Researcher: The target is a DUF1993 domain-containing protein from saccharomyceta.

Target sequence: MSTPLYDYSVPTFIKGLKALSNILQKAADFAQEKGIAVDEVVGWKLAEDMLPVSFQVQTASNVAKNSLPRIAGYEENPIEDNEKTVAELQARIAKTIEMLEKAEASQFAGKEKNEVKIQAGPKLLEFEAQSYLTNFALPNFYFHLTTAYAIFRSKGVQLGKFDYLVPFIQ

Starting minibinder: NSDEEALLELALLFYRYRNSDDEDDRKKYAKKMKKIFKEKFGIDKSPVYAVELAGEVVSFYLEFNPKHKEIAKKAAQ

This is the structural model for those sequences.
């Protein structure tokens, strides 16, 4: 038996990570078609003062995988943020999905009021696990997933909204 | 003021970490970020986690900040 805390976290993050992998692959294919070195896509950004695709992927991955220790009490399992290639970023996404797939719905039961603290620079943000998920983790995850999409779209990658949505609606 | 100086130093280290191709240099920068988080903000987490936190600092506070653009330039060499 699963709970909303599990249902809106683990399977939701998996679907979003599949969307991220899909749009990253389309960006790589586009670069190859245009004669652009494929691994340049990981450095693309929307604006000079924004962080690149590699950061967007790494952060979406971190938000997704950190839901396991933060919400459900799993042991922390950090992944170094050192990817320089599309292949490395795809491997990171696949590893993150694998970690989430090992999570059990029963481990989330009764955890809705677990304390979660996030250090946002000088400010300490405090949540319960349910509010952490709905008010911080999901918005943050979608922010970085959508930013990656927007970067690729701004570079001319032929993406539509359906490319983003397919893993969620299947 | 002292918090702002720490945040700007974290940003510099974060950009140098990301711009480095040398694993030993990245480990050094991550350890420095860990030390700042522990000493200034009371967060005693691994160097890998400190890099994650520094990235959030840049994303939350320092994008669109003119001081941030100068720090990114310094880190890029």
């Amino acid at each position: 038996m699963s709970t909303p805390l599990y249902d809106y976290s683990v399977p939701t993050f998996i679907k979003g990570l599949k969307a991220l992998s899909n749009i990253l692959q389309k960006a790589a294919d586009f670069a190859q078609e245009k004669g652009i070195a494929v691994d340049e896509v990981v450095g693309w950004k929307l604006a000079e003062d924004m962080l690149p695709v590699s950061f967007q992927v790494q952060t979406a991955s971190n938000v997704a995988k950190n839901s396991l220790p933060r919400i459900a009490g799993y042991e922390e399992n950090p992944i170094e943020d050192n990817e320089k290639t599309v292949a490395e970023l795809q491997a990171r996404i696949a590893k993150t999905i694998e970690m989430l797939e090992k999570a059990e719905a029963s481990q989330f039961a009764g955890k809705e009021k677990n304390e979660v603290k996030i250090q946002a620079g000088p400010k300490l943000l405090e949540f319960e696990a349910q509010s952490y998920l709905t008010n911080f983790a999901l918005p943050n995850f979608y922010f970085h997933l959508t930013t990656a999409y927007a970067i690729f779209r701004s570079k001319g990658v032929q993406l539509g909204k359906f490319d983003y949505l397919v893993p969620f609606i299947q | 003021n002292s918090d702002e100086e720490a945040l700007l130093e974290l940003a510099l280290l974060f950009y140098r970490y990301r711009n480095s191709d040398d694993e030993d240099d990245r480990k050094k920068y991550a350890k420095k970020m860990k030390k700042i988080f522990k000493e200034k903000f009371g967060i005693d987490k691994s160097p890998v986690y400190a890099v994650e936190l520094a990235g959030e600092v840049v994303s939350f506070y320092l994008e669109f900040n003119p001081k941030h653009k100068e720090i990114a330039k310094k880190a890029a060499q």

Modeller: All structures and effects on binding here are computed predictions, not measurements.

Researcher: What does Leu7Phe/Arg18Tyr in the binder do to target engagement?

Modeller: Probably weakens it. Binder position 7 shifts from target Pro122 to Gly121, and binder Phe41 also loses Pro122. Tyr18 keeps arginine's hydrogen bonds to target Ser54 and Gln58 but loses the backbone bond to Lys84. Either substitution could be responsible.

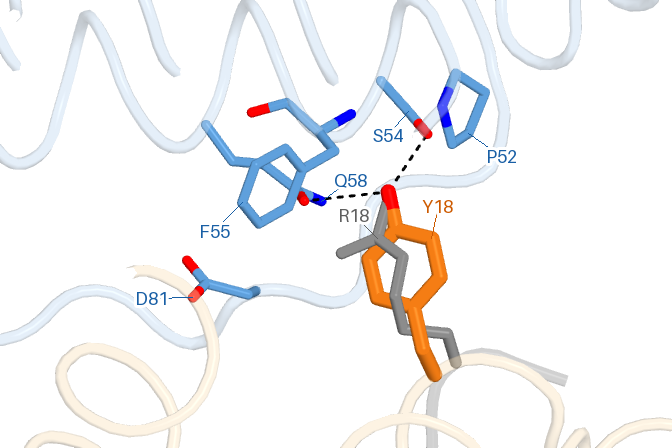
Arg18Tyr near target Ser54, Phe55 and Gln58, with the old side chain gray, the new one orange and target residues blue. Only one of the repeated predictions is pictured each time, with dashes for its possible hydrogen bonds; some don't hold up in repeat predictions, and the text doesn't count them.

Researcher: Is binding impaired by Glu52Asp/Phe60Tyr?

Modeller: No, it's predicted to be preserved. In the binder's third helix, the shorter Asp52 hydrogen-bonds to target Asn62 and Asn66, but gives up the Lys65 salt bridge and sits near negatively charged Asp81. Tyr60 keeps target Ala120 and loses Phe136. A new hydrogen bond from binder Glu56 to target Asn140 may compensate.

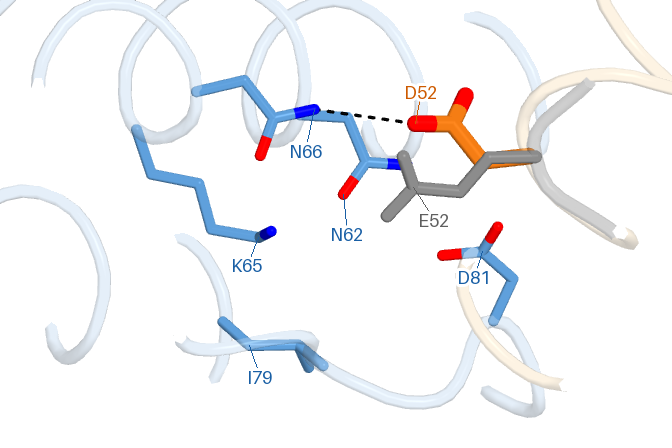
Glu52Asp with target Asn62, Lys65, Asn66 and Asp81.

Researcher: How would you categorise Ile43Asn/Gly55Phe?

Modeller: Strongly affinity-reducing in the prediction, with no reliable bound arrangement. Binder Ile43 had rested against target Gln119, and Gly55 had skimmed target Leu51 and Phe55. A ring may not fit where glycine sat, though the polar loop substitution could also matter.

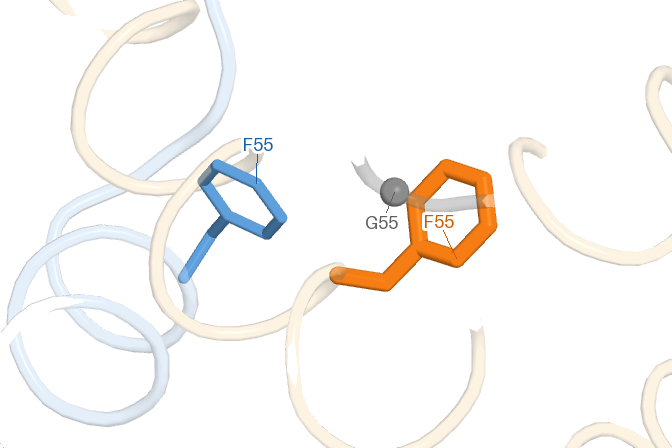
Gly55Phe beside target Phe55, with the variant laid onto the earlier design's pose.

Researcher: Predict the consequence of Phe41Tyr/Ser59Tyr.

Modeller: Probably no change in engagement. Tyr41 retains target Gly121 and Pro122. Where serine met only target Phe55, Tyr59 also reaches Met50, Leu51, Phe143 and His144 and hydrogen-bonds to Gln56. But binder Glu63 loses its hold on target Met50 and Leu51, so the ring may just trade one set of contacts for another.

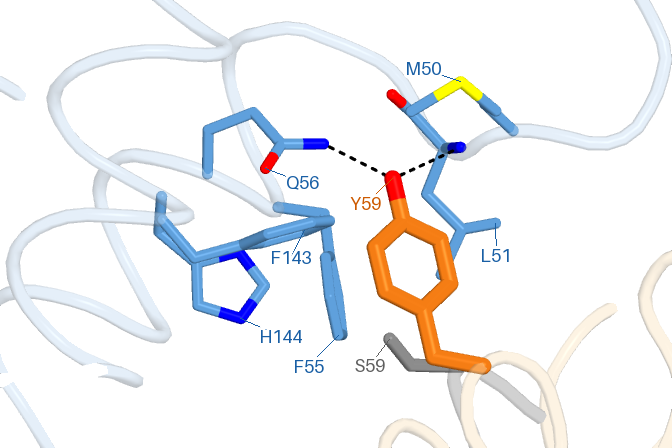
Ser59Tyr among target Met50, Leu51, Phe55, Gln56, Phe143 and His144.

Researcher: Does Glu23His/Ser59His impair binding?

Modeller: Yes, it's predicted to. His23 only grazes target Glu80, while His59 adds target Phe143 to Phe55. Binder Val58 and Glu63 lose contacts with target Leu51, and Glu52 loses its salt bridge. Histidine may disturb its neighbours without making up for it as tyrosine seemingly does.

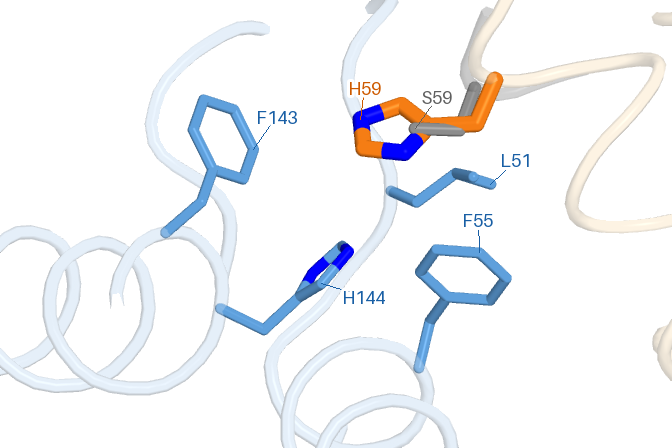
Ser59His with target Leu51, Phe55, Phe143 and His144.

Researcher: Categorise Tyr17Phe/Val48Thr.

Modeller: Affinity-reducing, as modelled. Binder position 17 is marginal with either ring. Thr48 still lies against target Pro78 and Glu80, though a hydroxyl may suit the proline ring less than valine's methyl does. Binder Phe41 also loses target Pro122, so the cause is uncertain.

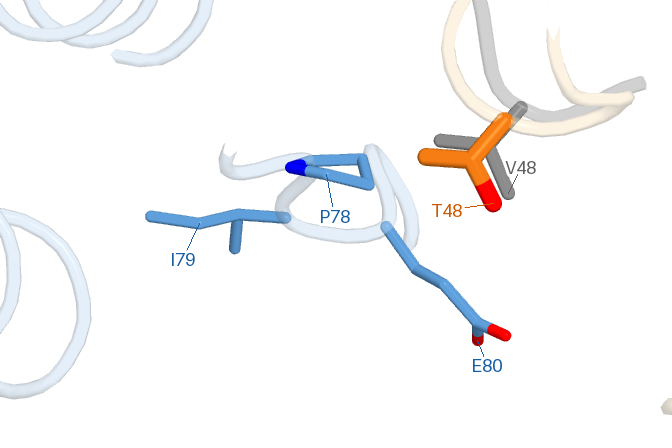
Val48Thr against target Pro78, Ile79 and Glu80.

Researcher: What follows from Arg18Gln/Phe41Arg?

Modeller: Probably much weaker engagement. Gln18 keeps the backbone bond to target Lys84 but loses Ser54, Phe55 and Gln58, plausibly because it is shorter. Arg41 touches target Gln119 and Pro122 but leaves Gly121, putting a charge where a nonpolar ring sat. Both may contribute.

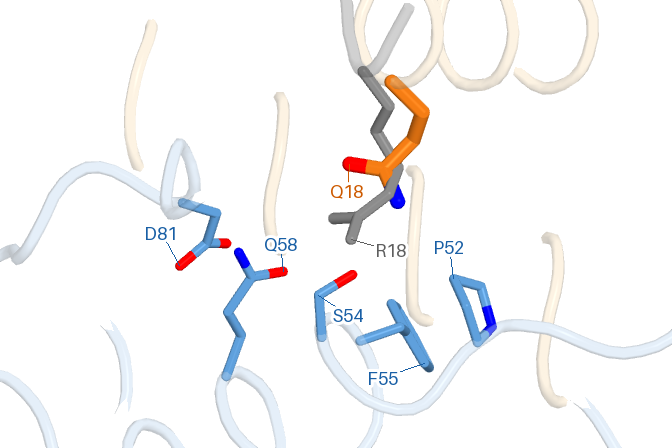
Arg18Gln near target Ser54, Phe55 and Gln58.

Researcher: Is binding impaired by Val48Ile/Glu70Tyr?

Modeller: No, the prediction has it preserved. Ile48 covers target Pro78 and Glu80 as valine did, and binder position 70 makes no lasting contact either way. Binder Glu52 loses its salt bridge to target Lys65, which suggests that bridge is dispensable.

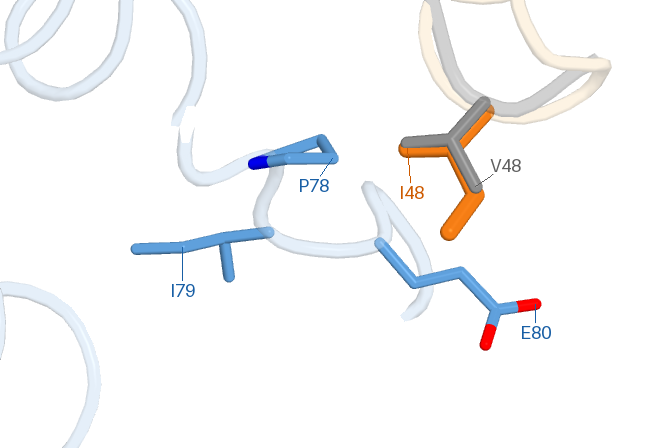
Val48Ile against target Pro78, Ile79 and Glu80.

Researcher: Where does Asp3Tyr/Tyr15Thr fall?

Modeller: It's predicted to be affinity-reducing. In the binder's first helix, position 3 loses target Pro122, and the small Thr15 no longer reaches target Leu51. Binder Phe41 slips off Pro122 too, so both nonpolar patches lose cover.

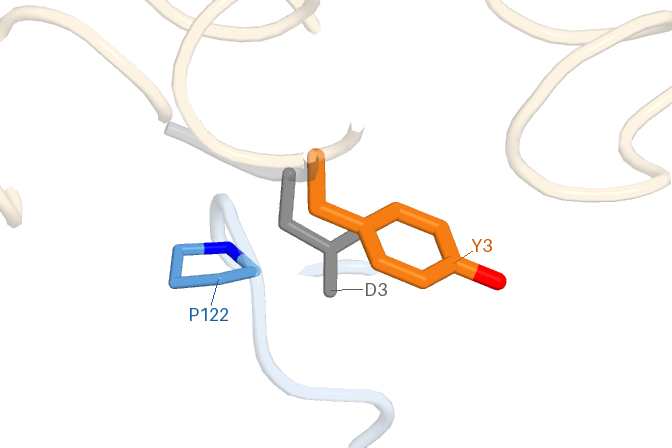
Asp3Tyr near target Pro122.

Researcher: Predict the consequence of Arg18Trp/Ser59Asp.

Modeller: Probably weaker engagement. Trp18 meets target Pro52 and Phe55 and keeps the Gln58 hydrogen bond, but drops Ser54 and Lys84. Asp59 bonds to target His144, yet places a charge beside Phe55, which may be costly. Binder Phe41, Ile43 and Val58 also lose contacts.

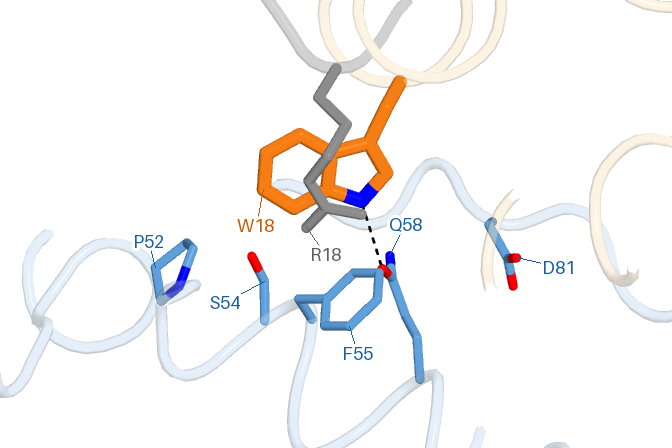
Arg18Trp with target Pro52, Ser54, Phe55 and Gln58.

Researcher: Does Phe64Gly/Asn65Thr impair binding?

Modeller: Not at all; predicted binding is enhanced, and this variant becomes the incumbent. In the binder loop after the third helix, Phe64 had touched target Met50 and made a backbone bond to Asp49. Gly64 merely brushes Asp49, and position 65 stays free of steady contact. Binder Glu63 now leans on target Leu51. Glycine may let the loop settle differently, but the contacts don't really explain the gain.

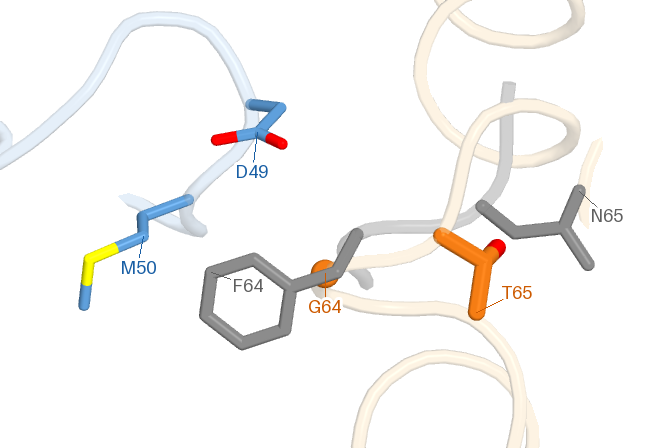
Phe64Gly/Asn65Thr near target Asp49 and Met50.

Researcher: Categorise Tyr15Phe/His68Phe on that background.

Modeller: Strongly affinity-enhancing in the prediction, making this the new incumbent. His68, in the binder's fourth helix, had engaged only target Asp49. Phe68 gives up a hydrogen bond there but spreads across Asp49, Met50 and Leu51, while Phe15 loosens its contact with Leu51. Binder Gly64 gains a backbone bond to target Asp49, and Lys69 meets Glu48. Burying methionine and leucine under a nonpolar ring plausibly helps, though neither substitution is tested alone.

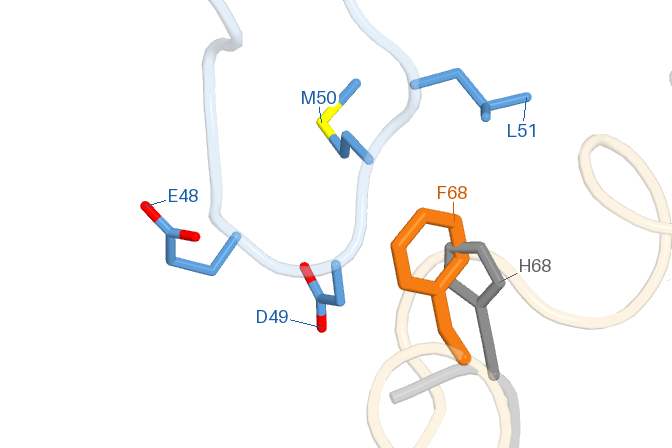
His68Phe with target Glu48, Asp49, Met50 and Leu51.

Researcher: What does Phe14Ile/Val51Lys do to engagement?

Modeller: Probably weakens it. Ile14 loses the ring's contacts with target Leu51 and Phe55, and binder Val58 also leaves Leu51. Lys51 forms a salt bridge with target Asp81, but that apparently cannot replace the lost nonpolar cover.

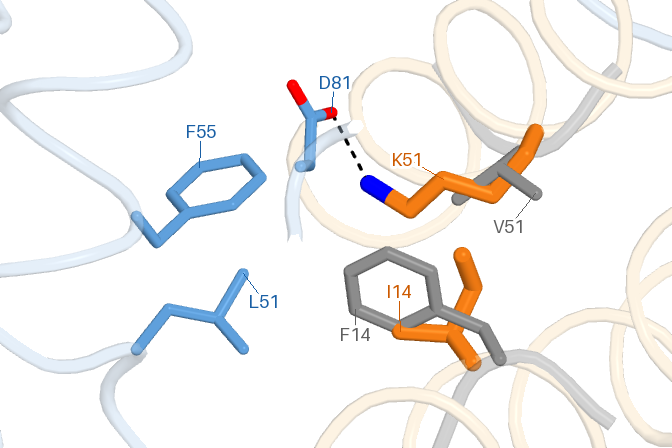
Phe14Ile/Val51Lys with target Leu51, Phe55 and Asp81.

Researcher: Is binding impaired by Arg18Tyr/Phe68Asn?

Modeller: Yes, the predicted impairment is large. Tyr18 keeps target Phe55, Gln58 and Lys84 but loses the Ser54 hydrogen bond. Small, polar Asn68 abandons target Met50 and Leu51 and scarcely reaches Asp49, while binder Lys69 loses target Glu48. That fits an important role for the ring at 68, although replacing arginine may share the blame.

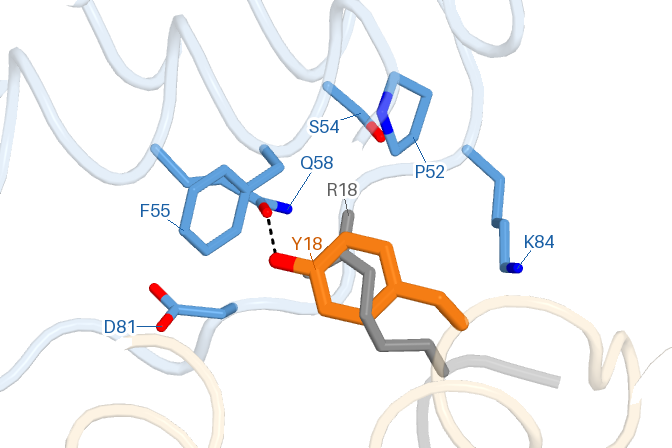
Arg18Tyr among target Ser54, Phe55, Gln58 and Lys84.

Researcher: How would you categorise Val51Ala/Phe68Tyr?

Modeller: Affinity-neutral, as modelled. Ala51 sheds only a faint contact with target Asp81. Tyr68 preserves the cover over target Asp49, Met50 and Leu51 and adds a hydrogen bond to the Met50 backbone. The six-membered ring seems to matter more than the hydroxyl.

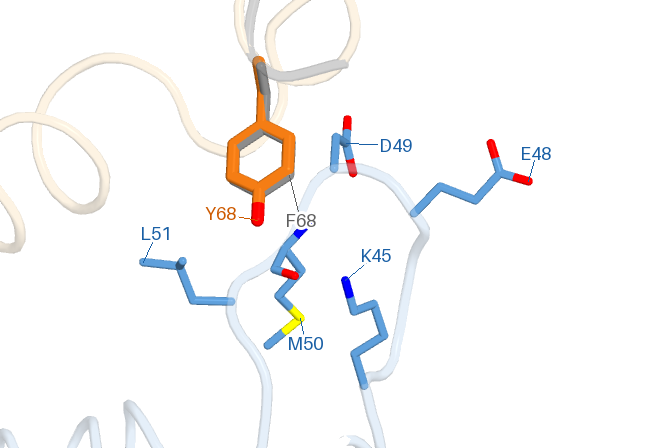
Phe68Tyr with target Asp49, Met50 and Leu51.

Researcher: Predict the consequence of Val57Ile/Ala72Glu.

Modeller: Probably no change in engagement. The longer Ile57 firms up a glancing contact with target Gly121, and Glu72 forms a salt bridge with target Lys45, where alanine had no steady partner. Such a bridge may add little if it stays exposed to water.

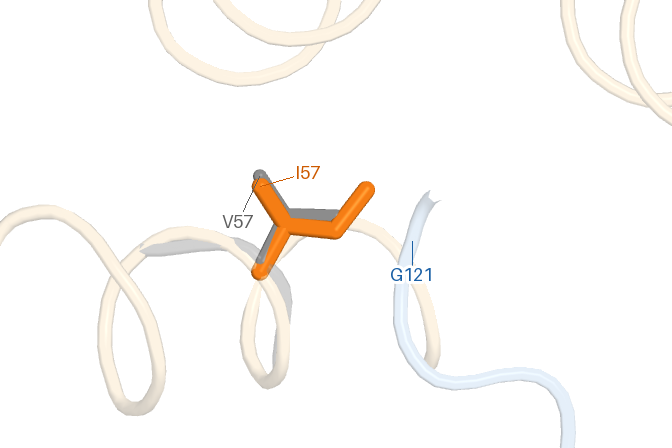
Val57Ile beside target Gly121.

Researcher: Does Val57Ile/Ala76Lys impair binding?

Modeller: No, it's expected to be preserved. Ile57 again settles against target Gly121, while Lys76, like alanine, finds no lasting partner. Binder Lys69 gains a salt bridge to target Glu48, with no apparent benefit.

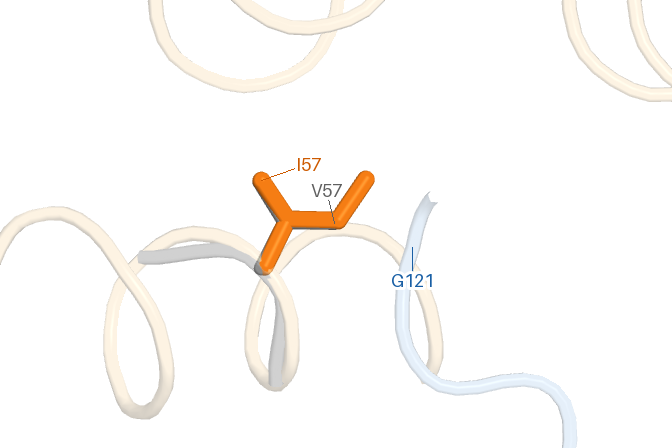
Val57Ile next to target Gly121.

Researcher: Which design comes out best overall?

Modeller: The incumbent carrying Tyr15Phe/Phe64Gly/Asn65Thr/His68Phe. Its predicted binding is far better than the starting design's, and its interface is modelled with confidence.

Final sequence: NSDEEALLELALLFFRYRNSDDEDDRKKYAKKMKKIFKEKFGIDKSPVYAVELAGEVVSFYLEGTPKFKEIAKKAAQ

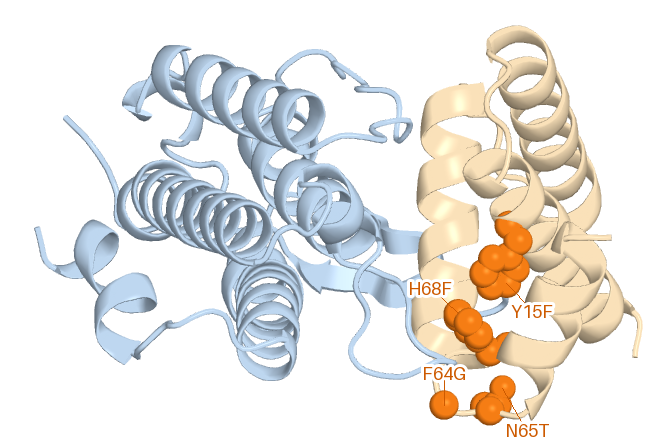
The final complex, with the target pale blue, the binder pale orange and side chains that differ from the start as orange spheres.

Researcher: What does this target want from a binder?

Modeller: The predictions favor nonpolar cover for target Met50, Leu51 and Phe55, with binder Phe14, Val58 and either phenylalanine or tyrosine at 68. They favor Gly64 with Thr65 in the nearby loop, and keeping Arg18 to bond with target Ser54, Gln58 and Lys84. Binder Leu7, Ile43, Tyr61 and rings at 41 and 60 hold the target stretch from Gln119 to Pro122. Valine or isoleucine at 48 suits target Pro78, and an acid at 52 bonds to Asn66.

They disfavor small or polar replacements for the rings at 14, 15 and 68, arginine at 41, histidine or aspartate at 59, and bulk at 55, although each of these comes paired with another substitution. Extra salt bridges bring no clear predicted gain.